# Fitting an antibody to a molybdopterin converting factor subunit

How does a binder cover a surface that is part grease and part charge? This site on the small subunit of molybdopterin converting factor from Acinetobacter mixes leucines, valines and prolines with arginines and exposed backbone. Covering nonpolar atoms releases water, but a polar group that loses its water needs a new partner.

Target sequence: MSEIRFEFYGRLASLADRPSIDLATTFPIRLQDALTHLAEQLPQIHDNLERCACAVGDQLVHRDLMIHEQMTIALLPPVTGG

Starting antibody Fv: VH: EVKLEESGGGLVQPGGSMKLSCVASGIDISKEAVSWVRQSPEKGLEWVAEINDKVDDYATHYAASVKGRFTISRDDSKSSVYLQMNNLRPEDTGIYYCTTLDYQFFYFKYWGQGTSLTVSS VL: DIVLTQSPASLAVSLGQRATISCRASESDSSINFPFMNWFQQRPGQPPKLLIYAASNLHSGVPARFSGSGSGTDFSLNIHPMEEDDTAMYFCQQMSFETVTFGGGTKLEIK

The two are predicted to dock like this:
């Protein structure tokens, strides 16, 4: 049994009322499917999760990334101009 | 096919006003953050203003050069975004594009063809 | 705010050779350090067209002879081999958490 850690950045942290969450899952899992499960656990941010970028370390990743082991995913909301 | 079509540009004297429109088709604009970007020979490409969708409470942001003079707005029922420009200056001259943001990778994804604004006596 | 400096301002390259355009950011916004450097091509009378996103990712439908690289404050766009259709203006664009900035542009043409 393994977990994916999601870290909430910007306004996502306040909307989720937490800085991060661990999603229990089995591997492999597609990132998009993991995000769907996360949205089910935190329905208050469902729409915000569809509108964010995903990063592993300092690299942006596509939502069709296949996850084979525990990792941390940063969730970055869109912010422009200030 | 996604299309963004700008209109409303033209010739205007300094101190005047102009309102630009951007009409979207082939995309649900109500789910998009939309920006105006202008282009001139002297300043190149310059981001002007942004309006977010309902998920971000329709938040607006402006470049310092236009803050207080320009107002961005949207009417999602008409698939439209507007830029009201007041107290226009010669430096506002340029081609004005509307464009949408890709949320996954933060780049401007769809662009219109632009509408030309000339501020001159 | 961040300033993007492109160099050179103008570049002429022979067919089949390599064109290299650089973009330097003055510094990152201190509140968020997720710089998304993008590259656009613009032909006369047309809007900008995305080539590269997030420094090195090729946008769908863009030929593989375009590539991007760099990190931190120094980024580059490479075109190899140079083809006639590549005559255009090229702009870098940084979208950070709080800012949107374009480079001044580079005019690329066939030598």
């Amino acid at each position: 049994m393994s977990e994916i850690r999601f870290e909430f950045y910007g306004r996502l942290a306040s909307l989720a009322d937490r800085p991060s969450i661990d999603l229990a899952t089995t591997f492999p899992i597609r990132l998009q499917d993991a995000l769907t499960h996360l949205a089910e656990q935190l329905p208050q941010i469902h729409d915000n999760l569809e509108r964010c970028a995903c990063a592993v370390g300092d690299q942006l990743v596509h939502r069709d990334l296949m996850i084979h082991e525990q990792m941390t995913i940063a969730l970055l909301p869109p912010v422009t101009g200030g | 096919e996604v299309k963004l079509e700008e209109s409303g540009g033209g010739l205007v004297q300094p101190g005047g006003s102009m309102k630009l429109s951007c009409v979207a088709s082939g995309i649900d604009i109500s789910k998009e953050a939309v920006s105006w970007v202008r282009q001139s020979p002297e300043k190149g490409l310059e981001w002007v203003a942004e309006i977010n969708d309902k998920v971000d409470d329709y938040a607006t942001h402006y470049a310092a050069s236009v803050k207080g003079r320009f107002t961005i707005s949207r009417d999602d029922s008409k698939s439209s975004v507007y830029l009201q420009m007041n107290n226009l200056r010669p430096e506002d001259t340029g081609i004005y594009y509307c464009t949408t943001l890709d949320y996954q990778f933060f780049y401007f994804k769809y662009w219109g063809q632009g509408t030309s604004l000339t501020v001159s006596s | 705010d961040i300033v993007l400096t492109q160099s050179p301002a103008s570049l002429a390259v022979s067919l089949g050779q390599r064109a290299t355009i650089s973009c330097r950011a003055s510094e990152s916004d201190s509140s968020i350090n997720f710089p998304f450097m993008n590259w656009f091509q613009q032909r006369p009378g047309q809007p900008p067209k995305l080539l590269i996103y997030a420094a090195s990712n090729l946008h769908s439908g863009v030929p593989a002879r375009f590539s991007g690289s760099g990190s931190g404050t120094d980024f580059s766009l490479n075109i190899h081999p140079m083809e006639e259709d590549d005559t255009a203006m090229y702009f870098c664009q940084q979208m950070s958490f709080e800012t949107v900035t374009f480079g001044g542009g580079t005019k690329l043409e066939i030598k």

All structures and binding effects here are predicted by computer, not measured in a laboratory. Numbering runs sequentially along each chain. Antibody residues are marked heavy or light, and unmarked residues belong to the target. Each design is built on the baseline, the best design so far, and compared with it.

## Light asparagine 57 to phenylalanine, light methionine 95 to histidine

Do these edits raise, lower or preserve predicted binding?

Result: They raise it, and both enter the baseline.

Neither original residue holds a steady contact. Light Phe57, in CDR-L2, now lies against Leu60 and His62, while light His95, in CDR-L3, only grazes Val79 and Thr80. Covering Leu60 with a ring plausibly helps, although the edits come together and neither can claim the gain.

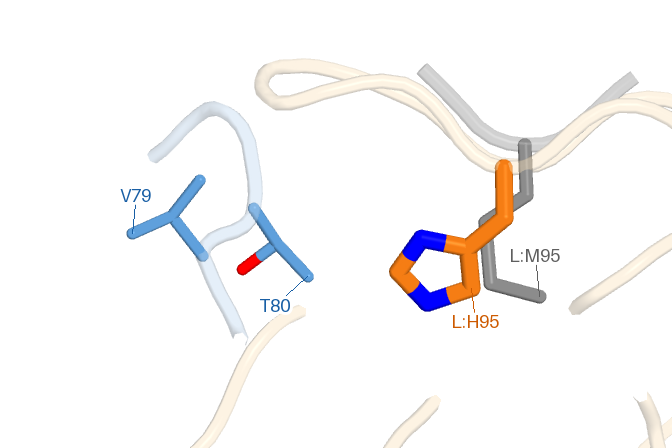
Light methionine 95 to histidine beside Val79 and Thr80, with the old side chain gray, the new one orange and target residues blue. Throughout, dashed lines are the polar contacts of just the one model drawn; the text goes by what most predictions agree on, which may be fewer bonds.

## Heavy aspartate 57 to methionine, heavy phenylalanine 106 to leucine

Does this pair weaken or strengthen modelled binding?

Result: It weakens it greatly.

In CDR-H2, heavy Asp57 forms a salt bridge with Arg11 that methionine cannot make. In CDR-H3, heavy Phe106 spans Ala53, Pro77 and Pro78, whereas the smaller leucine keeps only Ala53. Either loss could contribute.

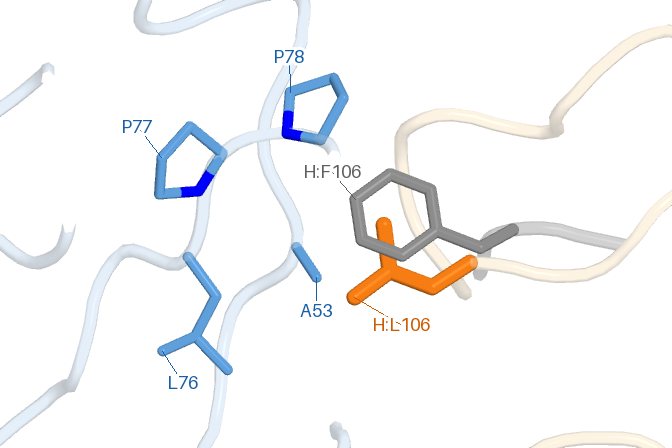
Heavy phenylalanine 106 to leucine, with Ala53, Leu76, Pro77 and Pro78.

## Heavy aspartate 57 to histidine

In your opinion, does this edit push predicted affinity up or down?

Result: Neither direction, it seems, so the baseline stays.

The bridge to Arg11 disappears, and histidine finds no steady partner. Neighboring heavy Asp56, however, gains a bridge to Arg51, which may compensate.

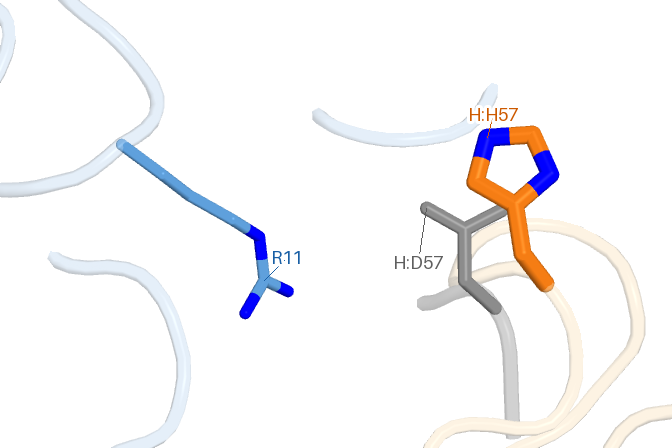
Heavy aspartate 57 to histidine, with Arg11.

## Light asparagine 33 to aspartate

Would this design be expected to outcompete the baseline?

Result: Plausibly not; they look evenly matched, and the edit is left behind.

Light Asn33, in CDR-L1, merely brushes Asp58, and aspartate makes no lasting contact. Like charges repel, but there seems to be little here to lose.

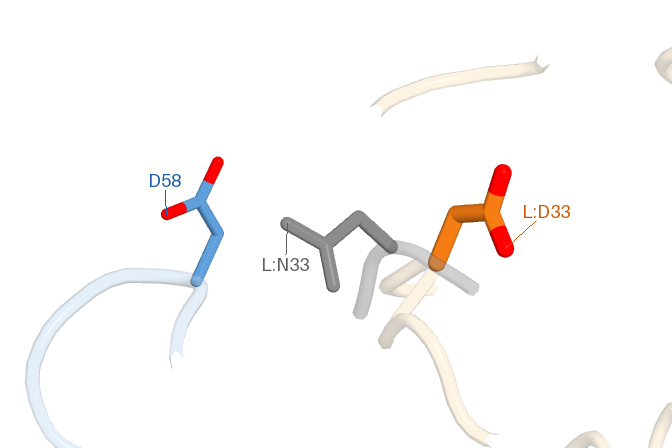
Light asparagine 33 to aspartate, with Asp58.

## Heavy phenylalanine 105 to isoleucine, light phenylalanine 36 to isoleucine

How would you rate this pair for predicted binding?

Result: Very harmful, most likely.

Heavy Phe105, in CDR-H3, covers Leu60, Val61 and His62, but isoleucine scarcely reaches Leu60. Light Phe36, in CDR-L1, rests on Ala53, Leu60 and Leu76, and its replacement loses them all. Isoleucine is still greasy, so the missing quality is probably the reach and breadth of a ring.

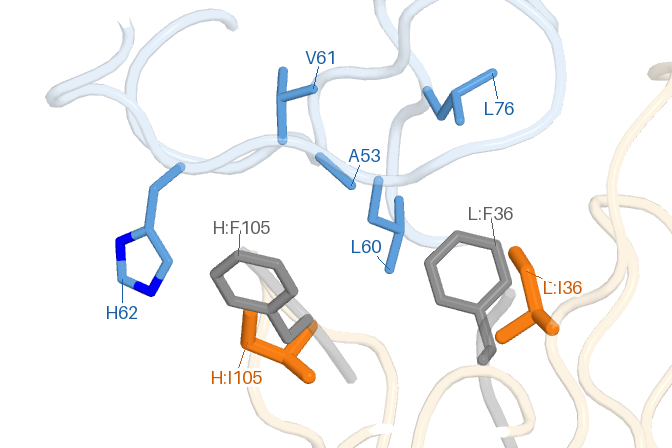
Heavy phenylalanine 105 and light phenylalanine 36 to isoleucine, with Ala53, Leu60, Val61, His62 and Leu76.

## Heavy phenylalanine 105 to glutamate, light asparagine 33 to leucine

Plainly, do these edits help or harm computed binding?

Result: They harm it badly.

Heavy Glu105 only skims Leu60 and His62, offering a charge where the ring offered a nonpolar face. Light Leu33 trades a faint touch on Asp58 for packing against Tyr9, which does not rescue the design.

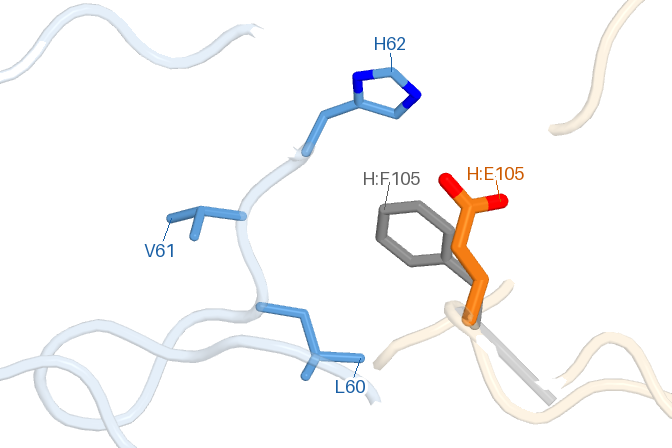
Heavy phenylalanine 105 to glutamate, with Leu60, Val61 and His62.

## Heavy valine 55 to proline, light serine 31 to tyrosine

Is predicted binding raised, lowered or preserved?

Result: It is preserved, and neither edit is carried forward.

In CDR-H2, heavy Pro55 keeps valine's contacts with Asp47 and Arg51 but loses Asn48. In CDR-L1, light Ser31 has no steady partner, while tyrosine lies against Tyr9, Gly10 and Leu76 and hydrogen-bonds to the backbone of Tyr9 and Gly10. A gain and a loss may cancel, or both may be negligible.

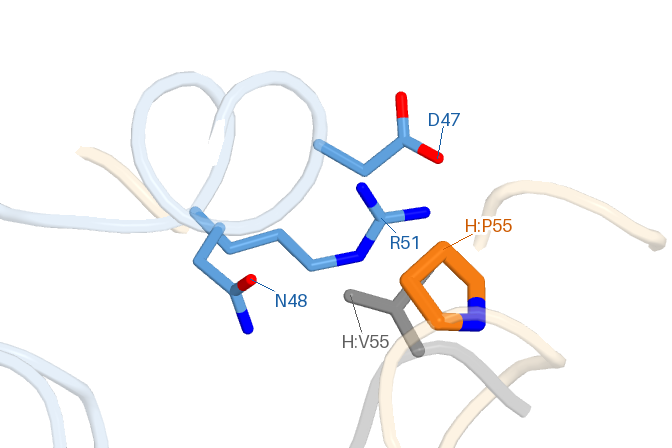
Heavy valine 55 to proline, with Asp47, Asn48 and Arg51.

## Heavy glutamine 104 to glutamate

Does this edit weaken or strengthen modelled binding?

Result: Neither; it holds steady, and the baseline stands.

Both side chains, at this CDR-H3 position, lean on Arg63. Glutamate adds a hydrogen bond to its backbone but no salt bridge. The cost of taking water from a carboxylate may offset that bond.

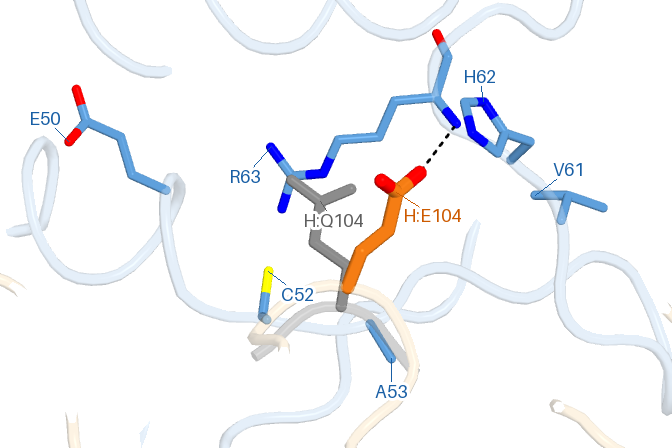
Heavy glutamine 104 to glutamate, with Glu50, Cys52, Ala53 and Val61 through Arg63.

## Heavy aspartate 57 to tyrosine

Which way do you think this edit pushes predicted affinity?

Result: Neither way, it seems, so the baseline is unchanged.

As with histidine, the Arg11 bridge goes, the ring finds no steady partner, and heavy Asp56 pairs with Arg51. Heavy Asp57 thus looks replaceable, which points toward heavy Leu106 as the likelier source of the earlier large drop.

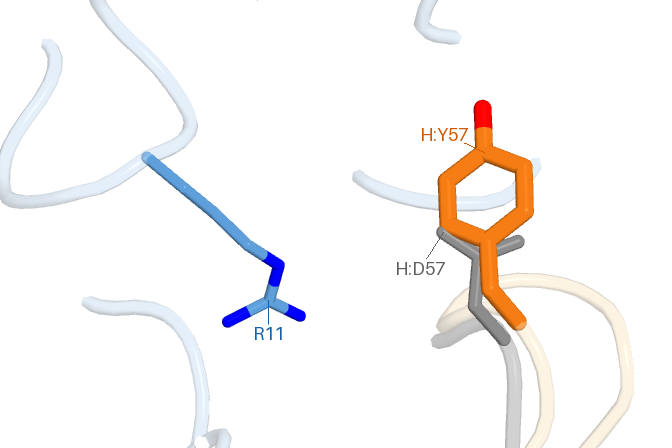
Heavy aspartate 57 to tyrosine, with Arg11.

## Heavy phenylalanine 106 to lysine, light phenylalanine 57 to tyrosine

Would this design be expected to outcompete the baseline?

Result: No, plausibly it would lose.

Heavy Lys106 exchanges the ring's packing on Ala53, Pro77 and Pro78 for a hydrogen bond to the Pro77 backbone. Light Tyr57 keeps His62 but swaps packing on Leu60 for a bond to its backbone. Together, the polar bonds apparently fail to repay the lost nonpolar contact.

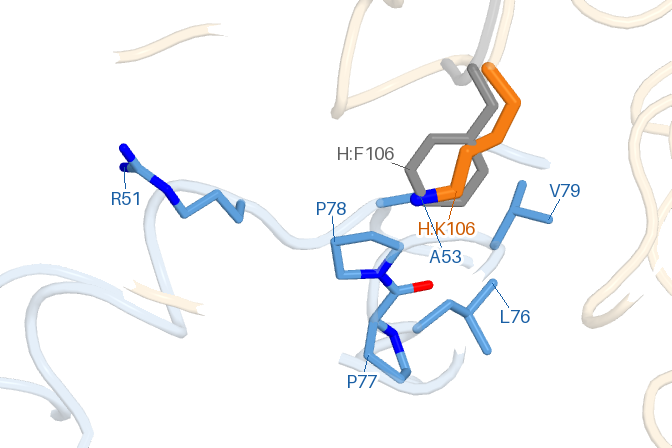
Heavy phenylalanine 106 to lysine, with Arg51, Ala53 and Leu76 through Val79.

## Heavy phenylalanine 105 to lysine, light asparagine 33 to phenylalanine

What rating does this pair deserve for predicted binding?

Result: Very harmful, most likely.

Heavy Lys105 loses Val61 and hardly meets Leu60 and His62. Light Phe33 reaches Tyr9 and Leu76, which asparagine does not, yet the design still falls. Greasy, acidic and basic substitutes for heavy Phe105 all accompany large drops, suggesting that the ring itself matters.

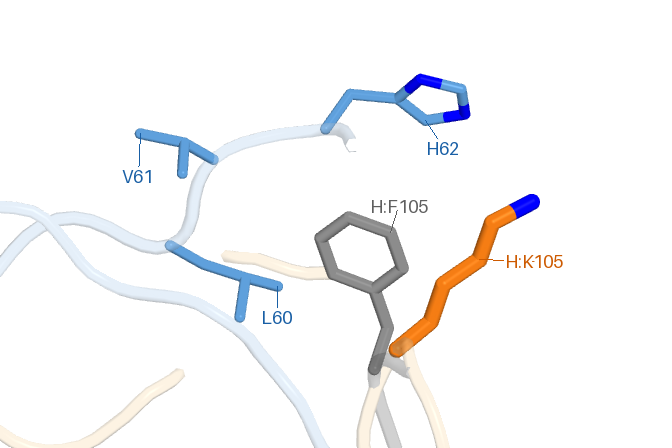
Heavy phenylalanine 105 to lysine, with Leu60, Val61 and His62.

## Light phenylalanine 57 to glutamine, light histidine 95 to valine

Simply put, do these edits help or harm computed binding?

Result: They harm it.

Light Gln57 gives up Leu60 and His62 for a glancing contact with Gln59, and nearby light Tyr53 loses its packing on His62. Light Val95, like histidine, is marginal, grazing only Val79. The lost ring is the likelier cause, though it is not isolated.

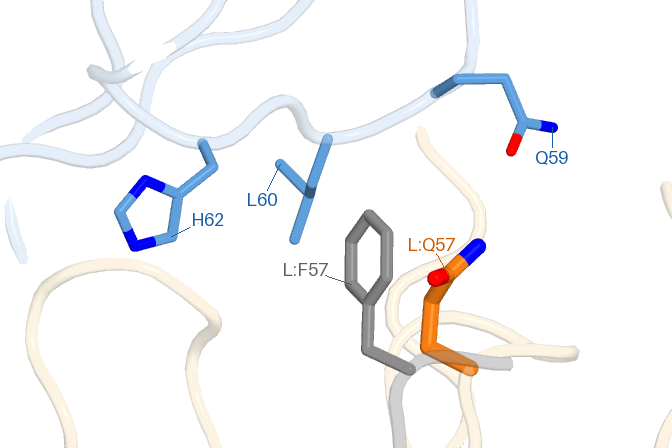
Light phenylalanine 57 to glutamine, with Gln59, Leu60 and His62.

## Heavy aspartate 56 to glutamate, light serine 31 to tyrosine

Do these edits raise, lower or preserve predicted binding?

Result: They raise it, and both join the baseline.

Heavy Asp56, in CDR-H2, sits just at the edge of Arg11, Asn48, Arg51 and Pro78. Glutamate, one carbon longer, forms a salt bridge with Arg11, hydrogen-bonds to Asn48 and lies against Arg51 and Pro78. Light Tyr31 adds packing on Leu76 and a bond to the Pro77 backbone, which serine lacks. That tyrosine brings no net gain alongside heavy Pro55, but neither edit is tested alone, so the credit remains open.

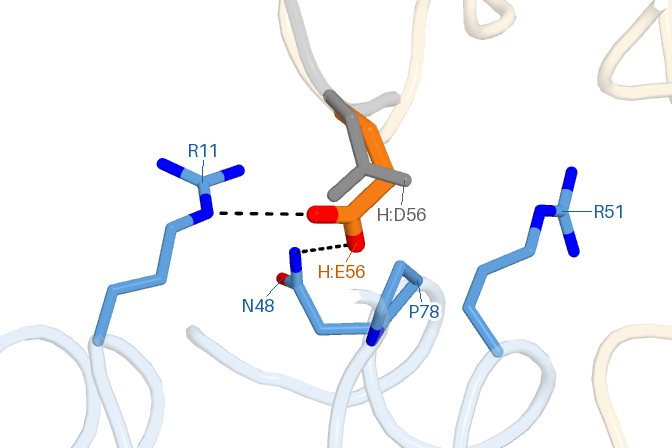
Heavy aspartate 56 to glutamate, with Arg11, Asn48, Arg51 and Pro78.

## Heavy phenylalanine 105 to lysine, light phenylalanine 34 to methionine

Does this pair weaken or strengthen modelled binding?

Result: It weakens it sharply.

Lysine again abandons most of the Leu60 to His62 stretch. Light Phe34, in CDR-L1, spreads across Tyr9, Ala55, Ala74 and Leu76, while methionine retains only Ala55. With both rings removed, the separate cost of methionine is unknown.

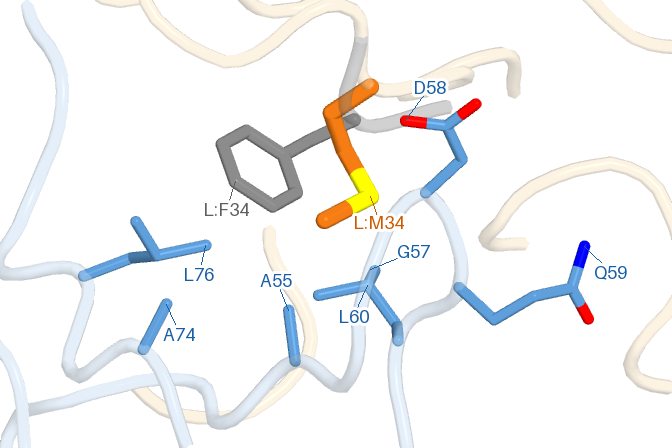
Light phenylalanine 34 to methionine, with Ala55, Gly57 through Leu60, Ala74 and Leu76.

## Heavy aspartate 53 to tyrosine, heavy phenylalanine 106 to tyrosine

In your view, does predicted affinity move up or down?

Result: Down, by a long way.

Heavy Tyr53, in CDR-H2, rests on Arg51 but forfeits aspartate's salt bridge, and heavy Val55 and heavy Glu56 lose their packing on that arginine. Heavy Tyr106 keeps Ala53, reaches Val79 and bonds to the Pro77 backbone, but no longer packs against the prolines. Even an added hydroxyl may disturb this fit, though the disruption around Arg51 could also explain the drop.

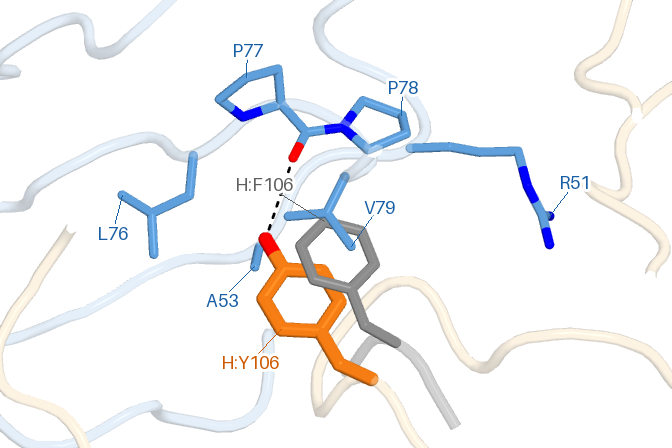
Heavy phenylalanine 106 to tyrosine, with Arg51, Ala53 and Leu76 through Val79.

## Heavy phenylalanine 106 to valine, light asparagine 33 to arginine

Would this design be expected to outcompete the baseline?

Result: No, plausibly it would lose heavily.

Short heavy Val106 leaves Pro77 and Pro78 and only brushes Ala53 and Val79. Light Arg33 hydrogen-bonds to Tyr9 and forms no bridge with Asp58, which asparagine grazes. Every substitute for heavy Phe106 loses packing on the prolines, a plausible common cost.

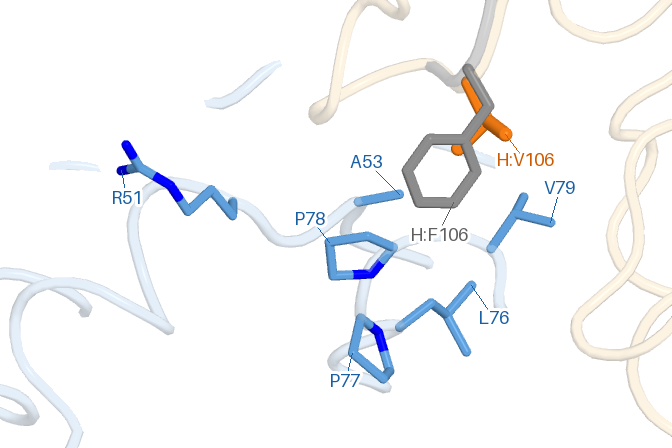
Heavy phenylalanine 106 to valine, with Arg51, Ala53 and Leu76 through Val79.

## Light isoleucine 32 to tyrosine

How would you rate this edit for predicted binding?

Result: Beneficial, most likely, and it enters the baseline.

Light Ile32, in CDR-L1, has no steady contact. Tyrosine settles against Tyr9, Leu76 and Pro77 and hydrogen-bonds to the Pro77 backbone. Heavy Phe106 cedes Pro77 but keeps Ala53 and Pro78. This lone edit earns the credit, probably because it offers both nonpolar cover and a polar partner.

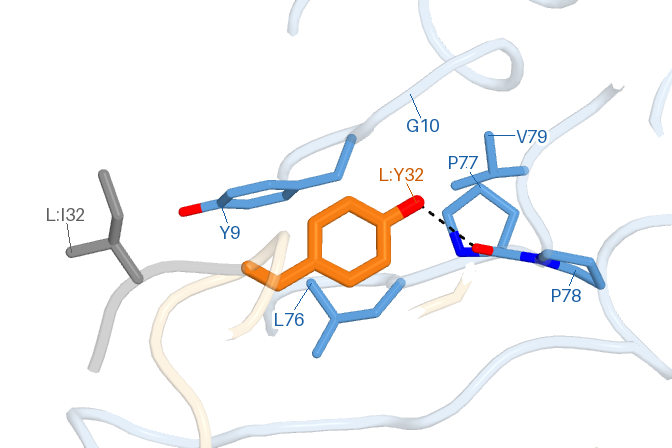
Light isoleucine 32 to tyrosine, with the old binder laid onto the new pose, beside Tyr9, Gly10 and Leu76 through Val79.

## What this target wants from a binder

The best design carries heavy Glu56 with light Tyr31, light Tyr32, light Phe57 and light His95. It is predicted to bind far better than the start, with a confidently modelled interface.

Final sequence: VH: EVKLEESGGGLVQPGGSMKLSCVASGIDISKEAVSWVRQSPEKGLEWVAEINDKVEDYATHYAASVKGRFTISRDDSKSSVYLQMNNLRPEDTGIYYCTTLDYQFFYFKYWGQGTSLTVSS VL: DIVLTQSPASLAVSLGQRATISCRASESDSYYNFPFMNWFQQRPGQPPKLLIYAASFLHSGVPARFSGSGSGTDFSLNIHPMEEDDTAMYFCQQHSFETVTFGGGTKLEIK

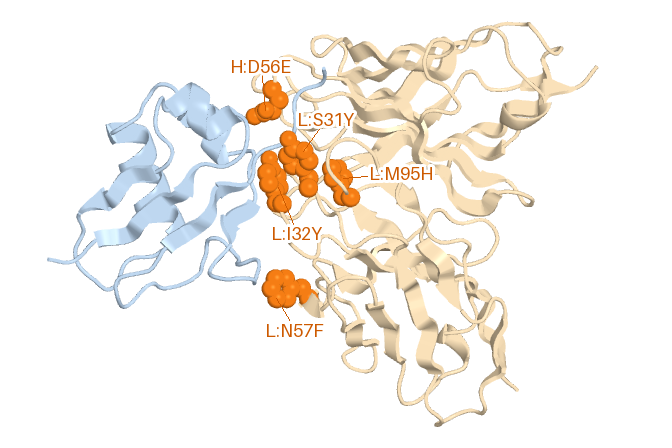
The final complex, with the target pale blue, the binder pale orange and side chains that differ from the start as orange spheres.

The predictions favor broad rings over the nonpolar surface. Heavy Phe105 and light Phe57 cover Leu60 and His62, heavy Phe106 covers Ala53 and Pro78, and light Phe34 and light Phe36 share Leu60 and Leu76. Light Tyr32 suits the spot where Tyr9, Leu76 and Pro77 adjoin available backbone, while light Tyr31 and light Phe97 end up against Val79.

At the charged edge, they favor acids that reach the arginines, with heavy Asp53 on Arg51 and heavy Glu56 on Arg11. Heavy positions 57 and 104 and light position 33 tolerate the single edits tried, without gain.

Above all, the predictions argue against shrinking or charging the central phenylalanines, or trading their packing for a hydrogen bond. That evidence comes from paired edits, and it is most consistent at heavy positions 105 and 106.